The target is an anti-sigma factor antagonist from Planobispora.

Target sequence: MNLRFNVRARTDRVVVDVAGEIDTETALDLQDFLLTVVEQRGPRLVVKLSQVTFMDFTGIAALLHVRTATRFRGGDLAIIAPSRPIQLLLRAACVDQVFTLLSSDRGAIPAG

Starting binder: PPSPPERRREIRRLLSAIMNPPFRPVAKELAAFRKAAKKEAEETGNPALIDKADIYIAKVFQRLFDLARKLLKALN

Co-folded model of the target and the binder:
């Protein structure tokens, strides 16, 4: 398994630190793990990407799917600390306007 | 010839590289679609239109993800 996860609960949100490479072989693991967190801990989710060393469009697909689930439950998915290559990927995929991008895990998360 | 684990990584990297160029025109069309939905949501006071557009966008990405997984399986 190429991905590692660390879950940190906060009063009004859950923060998941993701580490490793997100590609065709691992993006479903990311999707399934985050969906489980949303189900068990609630729909206000922050995904920290600072230790993600590679991501392609499959990671975007996984994150969009999870975001749909968070918003259906009245929350949102926020992204923090994407590396510059991941920032460029989000812009190239034209989804930088879709995701809530925060400077820290303490920023405001819109309620659905 | 590369070993099976090296070949698998090369295929994954190739899929990532191949999908970026044809993906960009699709992404631009989806962005324009979302922009139109957002404008209508603001004009009609109906924010659900943005959520509906975002659901559709997520479904398009899922279809591309499904294709990538099928191609990876077929090449291994």
């Amino acid at each position: 398994m190429n991905l590692r996860f660390n879950v940190r609960a906060r009063t009004d949100r859950v923060v998941v630190d993701v580490a490793g490479e997100i590609d065709t072989e691992t993006a479903l693991d990311l999707q399934d793990f985050l969906l489980t967190v949303v189900e068990q801990r609630g729909p206000r989710l922050v995904v920290k990407l600072s230790q993600v060393t590679f991501m392609d469009f499959t990671g975007i697909a996984a994150l969009l799917h999870v975001r749909t689930a968070t918003r259906f439950r009245g929350g949102d998915l926020a992204i923090i600390a994407p590396s510059r290559p991941i920032q460029l990927l989000l812009r190239a995929a034209c989804v930088d306007q879709v995701f809530t991008l925060l400077s820290s895990d303490r920023g405001a998360i819109p309620a659905g | 010839p590369p070993s099976p684990p090296e070949r698998r990584r090369e295929i994954r990297r190739l899929l990532s590289a191949i999908m970026n160029p044809p993906f960009r025109p699709v992404a631009k069309e989806l962005a324009a679609f979302r922009k139109a939905a957002k404008k209508e949501a603001e004009e009609t006071g109906n924010p659900a239109l943005i959520d509906k557009a975002d659901i559709y966008i997520a479904k398009v990405f899922q279809r591309l993800f499904d294709l990538a997984r099928k191609l990876l399986k077929a090449l291994n």

All structures here are computed, and every verdict on whether a change strengthens, weakens or preserves binding is a prediction rather than a measurement.

## Candidate 1: M19 and F65

In the binder's first helix, M19 rests against target F57. In its second, F65 lies among target A27, L28, T58 and A61. What does M19->F + F65->N do?

Result: The candidate ranks far worse than the starting design, which remains the incumbent. F19 still meets F57, but N65 keeps only T58, and binder Q62 loses its hydrogen bonds and packing. A small polar amide probably covers this largely nonpolar patch poorly, though either mutation could contribute.

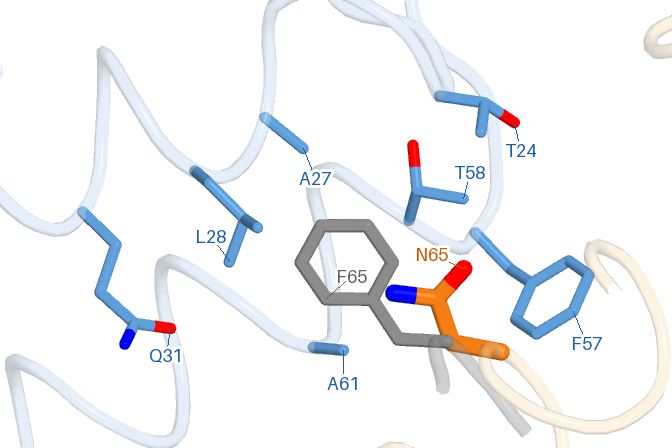
F65->N near target A27, L28, T58 and A61, with the old side chain gray, the new one orange and target residues blue. Each close-up shows one of several predicted models, with close polar atoms joined by dashes; the text counts only contacts that most of the models share.

## Candidate 2: F61 and R69

Both sit in the binder's second helix, F61 against target I60, A61, L64, A93 and V95, and R69 against target T24. How does F61->Y + R69->H fare?

Result: Predicted affinity decreases sharply. Y61 gains a hydrogen bond to the backbone of A93, but H69 only grazes target T24 and L28, and binder Q62 again loses its contacts. The new bond may not repay the cost of bringing a hydroxyl into a hydrophobic pocket.

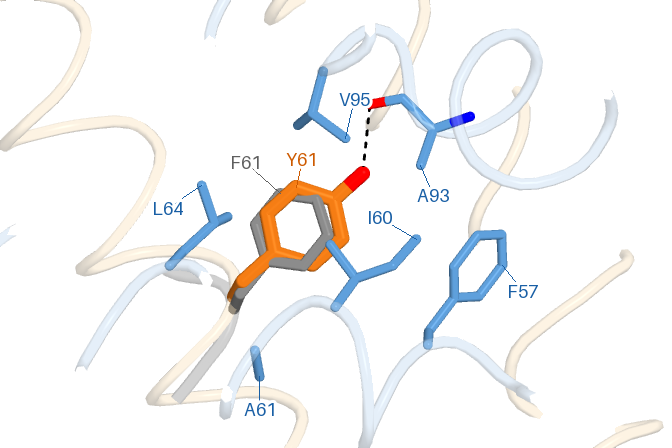
F61->Y among target I60, A61, L64, A93 and V95.

## Candidate 3: A68

Binder A68, in the second helix, just brushes target T24 and F57. What follows from adding a hydroxyl with A68->S?

Result: This one comes out ahead in the prediction and becomes the incumbent. S68 hydrogen-bonds to T24 and sits against both T24 and F57. Serine seems small enough to fit while giving the threonine a polar partner.

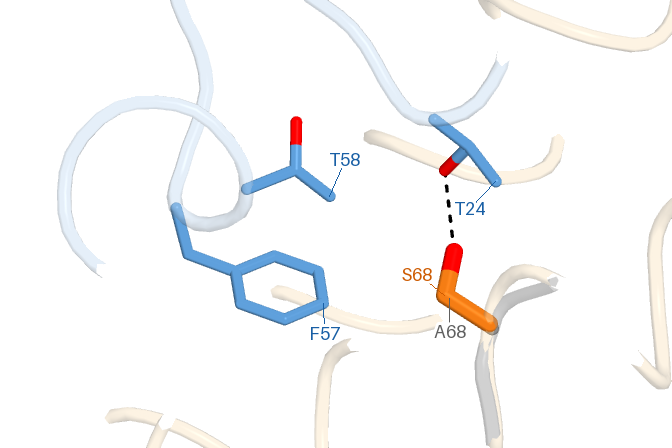
A68->S beside target T24, F57 and T58.

## Candidate 4: F65 and L72

Binder F65 now contacts target T24 as well as A27, L28, T58 and A61. Two turns along, binder L72 leans on target T24 and E25. Where does F65->Y + L72->M rank?

Result: It ranks far worse. Y65 keeps the ring's contacts and adds hydrogen bonds to the backbone of T24 and L28, while M72 lets go of E25. Binder R13 loses its salt bridges to target E21 and D23, and binder L15 leaves T24. The longer aromatic side chain may displace the first helix from this target loop.

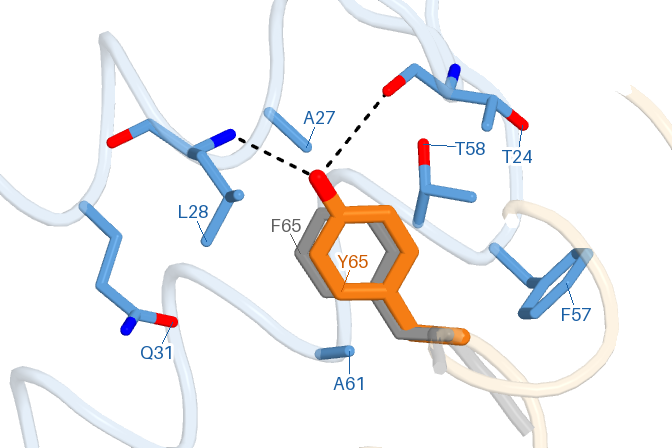
F65->Y near target T24, A27, L28, T58 and A61.

## Candidate 5: F61

Binder F61 occupies the pocket formed by target I60, A61, L64, A93 and V95. What happens with the larger ring of F61->W?

Result: The mutation is computed to be unfavorable. W61 reaches target F57 but gives up V95, and binder R9 and R12 lose salt bridges to target E21 and E25, respectively. In this setting, the extra bulk may shift the binder enough to disturb distant pairs.

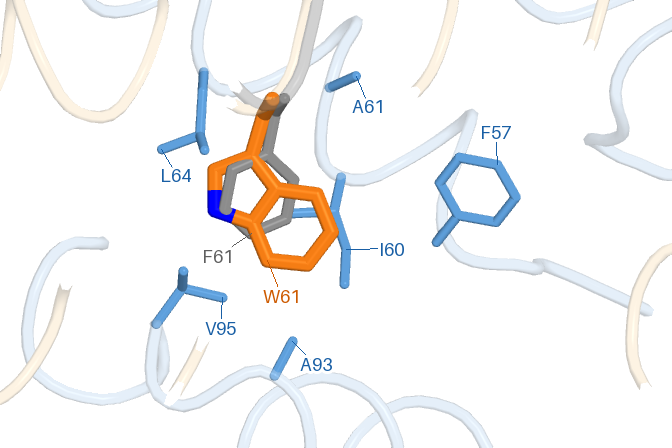
F61->W among target F57, I60, A61, L64, A93 and V95.

## Candidate 6: P5 and R8

Early in the first helix, binder P5 has no lasting target contact, while R8 forms a salt bridge with target E25. Does P5->S + R8->K matter?

Result: The ranking hardly moves, and the incumbent stays. Neither S5 nor K8 holds a contact. The R8 bridge appears dispensable, perhaps because binder R12 also pairs with E25.

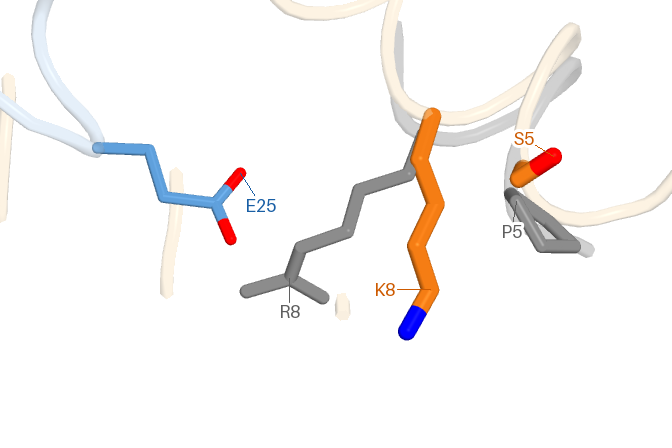
R8->K + P5->S, shown with target E25.

## Candidate 7: F65 and S68

Binder F65 covers the patch around target A27 and L28, and binder S68 hydrogen-bonds to target T24. What is the effect of F65->R + S68->A?

Result: The pair falls far behind in the prediction. R65 hydrogen-bonds to target Q31 but retains only L28 and T58 of its old partners, and binder Q62 loses its own bond to Q31. A68 cannot make the side-chain bond to T24. Undoing the serine gain probably adds to the cost of placing a charge on a nonpolar surface.

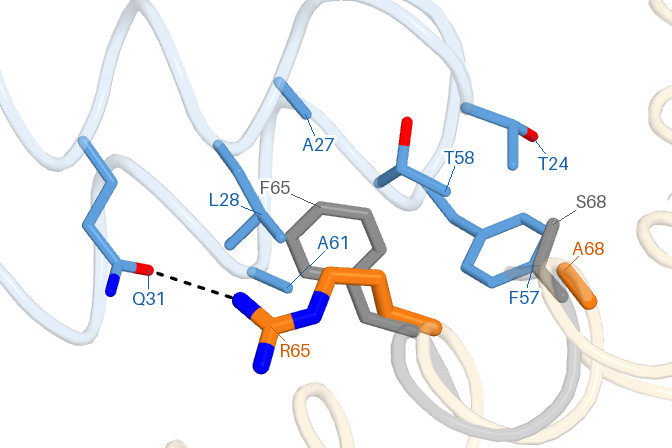
F65->R + S68->A near target T24, L28, Q31, F57 and T58.

## Candidate 8: D51 and Q62

In the second helix, binder D51 pairs with target R71. Binder Q62 hydrogen-bonds to target Q31 and the backbone of target A61, and rests on target H65. How does D51->T + Q62->H compare?

Result: Predicted affinity decreases. Uncharged T51 loses the salt bridge, and H62 keeps Q31 and H65 but misses the backbone bond, which a flexible glutamine may reach more easily. Either loss could account for the decline.

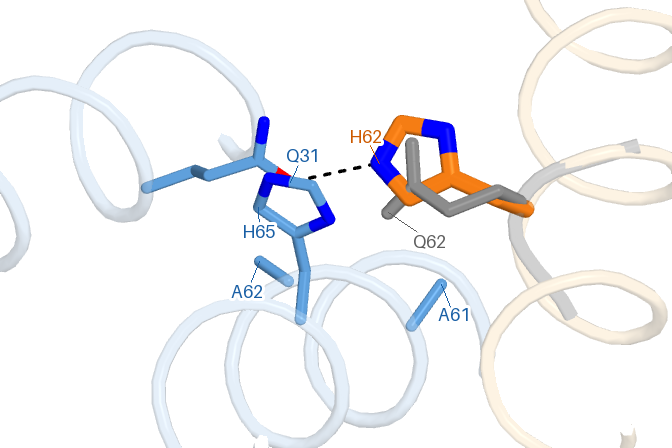
Q62->H beside target Q31, A61 and H65.

## Candidate 9: I55 and N76

Binder I55, in the second helix, barely reaches target T68, and the terminal N76 has no stable partner. What comes of I55->A + N76->L?

Result: The candidate ranks better, so both mutations are carried forward. A55 still only skims T68, L76 finds no partner, and binder F61 loses its contact with target V95. The contacts do not explain the gain.

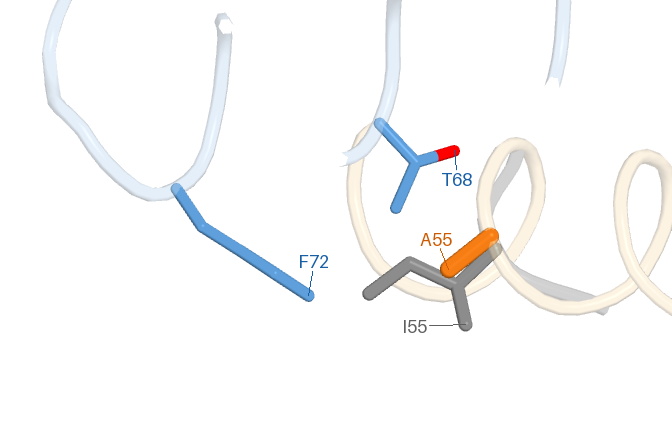
I55->A near target T68 and F72.

## Candidate 10: R12 and L15

In the first helix, binder R12 forms salt bridges with target D23 and E25, and L15 lies against target T24. What does the prediction make of R12->M + L15->Y?

Result: Predicted affinity is about the same, and neither mutation is kept. M12 lies against both acidic residues without a charge, and Y15 stays on T24. Elsewhere, binder N20 replaces M19 on target F57, among other shifts. Packing may make up for the lost bridges.

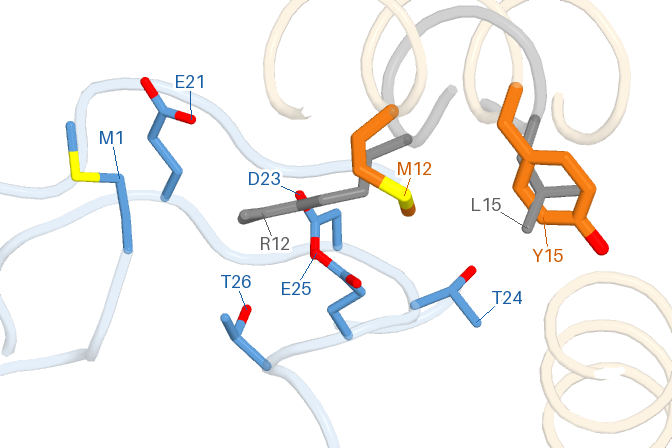
R12->M + L15->Y near target D23, T24 and E25.

## Candidate 11: F61 and F65

Binder F61 contacts target I60, A61, L64 and A93, while F65 contacts target A27, L28, T58 and A61. How does the interface respond to F61->K + F65->R?

Result: The change is computed to be strongly unfavorable. The binder cannot be placed reliably, so its new contacts are unknown. Two positive charges in place of the central rings probably dismantle the hydrophobic core of the interface.

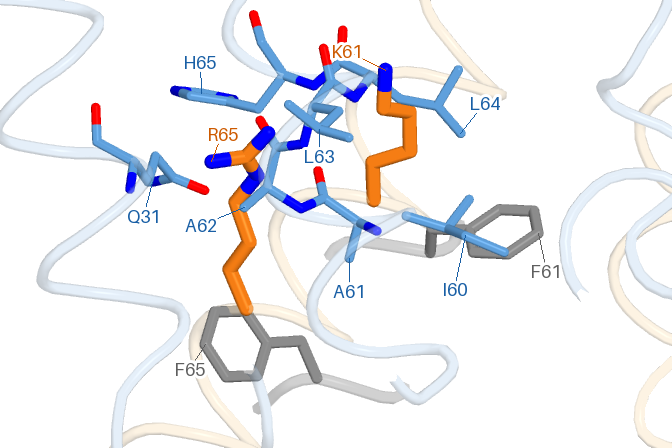
F65->R + F61->K, laid onto the earlier design's pose, near target Q31, I60, A61, L64 and H65.

## Candidate 12: F61 and F65

The same two binder rings sit one helical turn apart, both touching target A61. What about F61->W + F65->L?

Result: This pair comes out ahead in the prediction and is the new incumbent. W61 adds target F57 to the contacts of F61, L65 preserves those of F65, and binder R69 gains target L28. Since F61->W alone ranked worse, the smaller leucine may make room for tryptophan. However, that earlier candidate also lacked A55 and L76, and L65 is never tested alone.

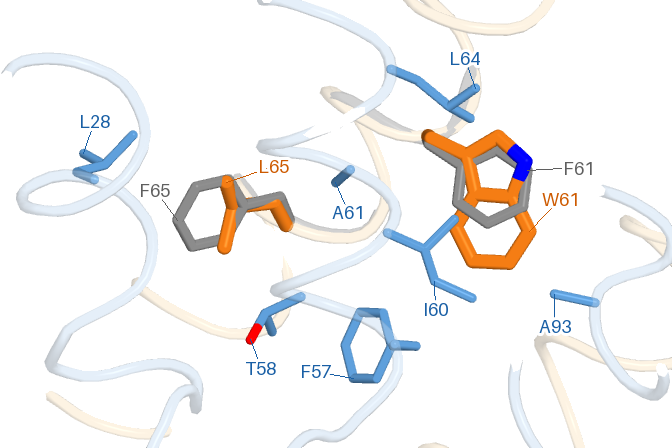
F61->W + F65->L against target L28, F57, T58, I60, A61, L64 and A93.

## Candidate 13: D51 and L72

Toward opposite ends of the second helix, binder D51 pairs with target R71 and L72 rests on target T24 and E25. What does D51->S + L72->G bring?

Result: Predicted affinity decreases steeply. Neither new residue keeps a contact, and binder S68 no longer packs against T24. Both ends of the helix probably lose their hold, and glycine may also destabilize the helix itself.

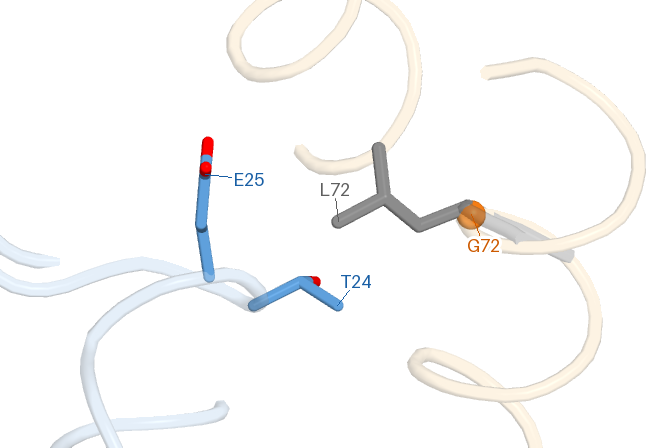
L72->G beside target T24 and E25.

## Candidate 14: R13

From the first helix, binder R13 forms salt bridges with target E21 and D23 and lies against target F54. How does R13->I fare?

Result: It ranks worse. I13 holds none of these contacts, although binder R69 gains a hydrogen bond to the backbone of target T24. Isoleucine likely lacks both the reach and the charge that this acidic loop favors.

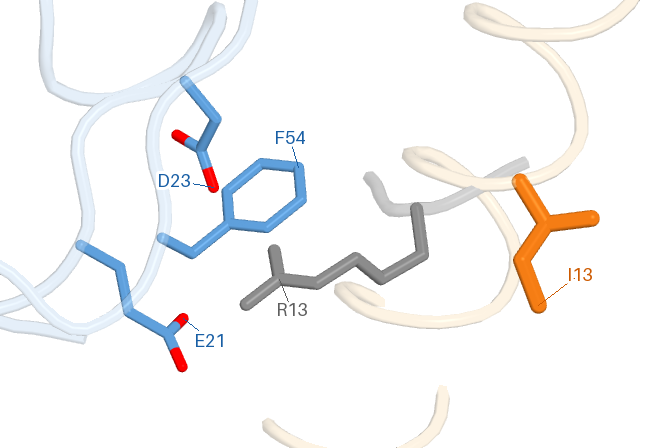
R13->I near target E21, D23 and F54.

## Candidate 15: I57

Binder I57, in the second helix, makes only glancing contact with target L64. What happens when I57->G removes its side chain?

Result: The candidate comes out level with the incumbent and is not adopted. G57 has no steady contact, while binder F23 picks up target L89. The isoleucine seems to contribute little to the interface.

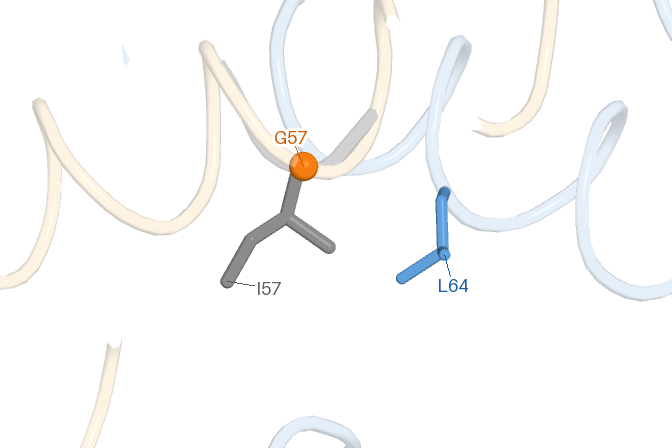
I57->G near target L64.

## Candidate 16: R34 and A58

Binder R34, in the first helix, touches target V98 and sits near the like charge of target R67. Binder A58, in the second, meets target L64. Where does R34->T + A58->L land?

Result: The pair is computed to be roughly neutral, and the incumbent stands. T34 leaves both the repulsion and the V98 contact behind, while L58 extends to target H65 and T68. Binder N20, R24 and K28 gain contacts as M19, F23 and A31 lose theirs, so gains and losses may cancel.

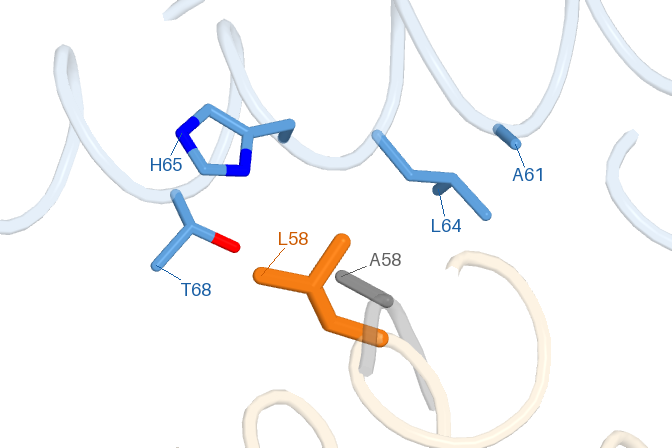
A58->L near target L64, H65 and T68.

## Candidate 17: P2

Binder P2 lies in the N-terminal loop, with no regular target contact. Does P2->L make a difference?

Result: Predicted affinity is essentially unchanged, and the mutation is dropped. L2 also finds no partner, as might be expected away from the interface.

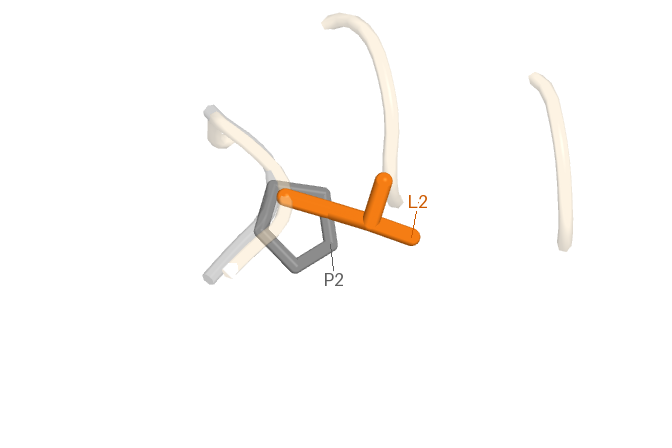
P2->L, with no target residue close enough to be drawn.

## What the target wants

The best design is candidate 12, which carries I55->A + F61->W + F65->L + A68->S + N76->L. It ranks far better than the start, and its interface is predicted with confidence.

Final binder: PPSPPERRREIRRLLSAIMNPPFRPVAKELAAFRKAAKKEAEETGNPALIDKADAYIAKVWQRLLDLSRKLLKALL

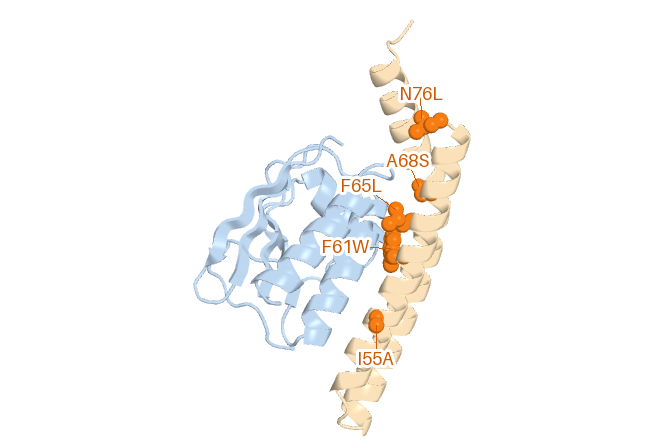
The final complex, with the target pale blue, the binder pale orange and side chains that differ from the start as orange spheres.

The predictions favor a hydrophobic center at binder positions 61 and 65, covering target A27, L28, F57, T58, I60, A61, L64 and A93. Tryptophan with leucine is the best pairing tried, whereas tryptophan beside phenylalanine ranks worse. Every candidate with tyrosine or another polar or charged residue at either position falls far behind, though each carries a second mutation.

Around that center, the clearest single-residue preferences are binder S68, hydrogen-bonding to target T24, and binder R13, pairing with target E21 and D23. Paired mutations also suggest keeping an acid at binder position 51 for target R71, glutamine at 62 for target Q31 and the A61 backbone, and leucine at 72 for target T24 and E25. Binder positions 2, 5, 8, 12, 15, 34, 57 and 58 tolerate the changes tried.

The predictions argue against putting charges in the hydrophobic center, stripping side chains from both ends of the second helix, or adding a local hydrogen bond at the expense of contacts elsewhere.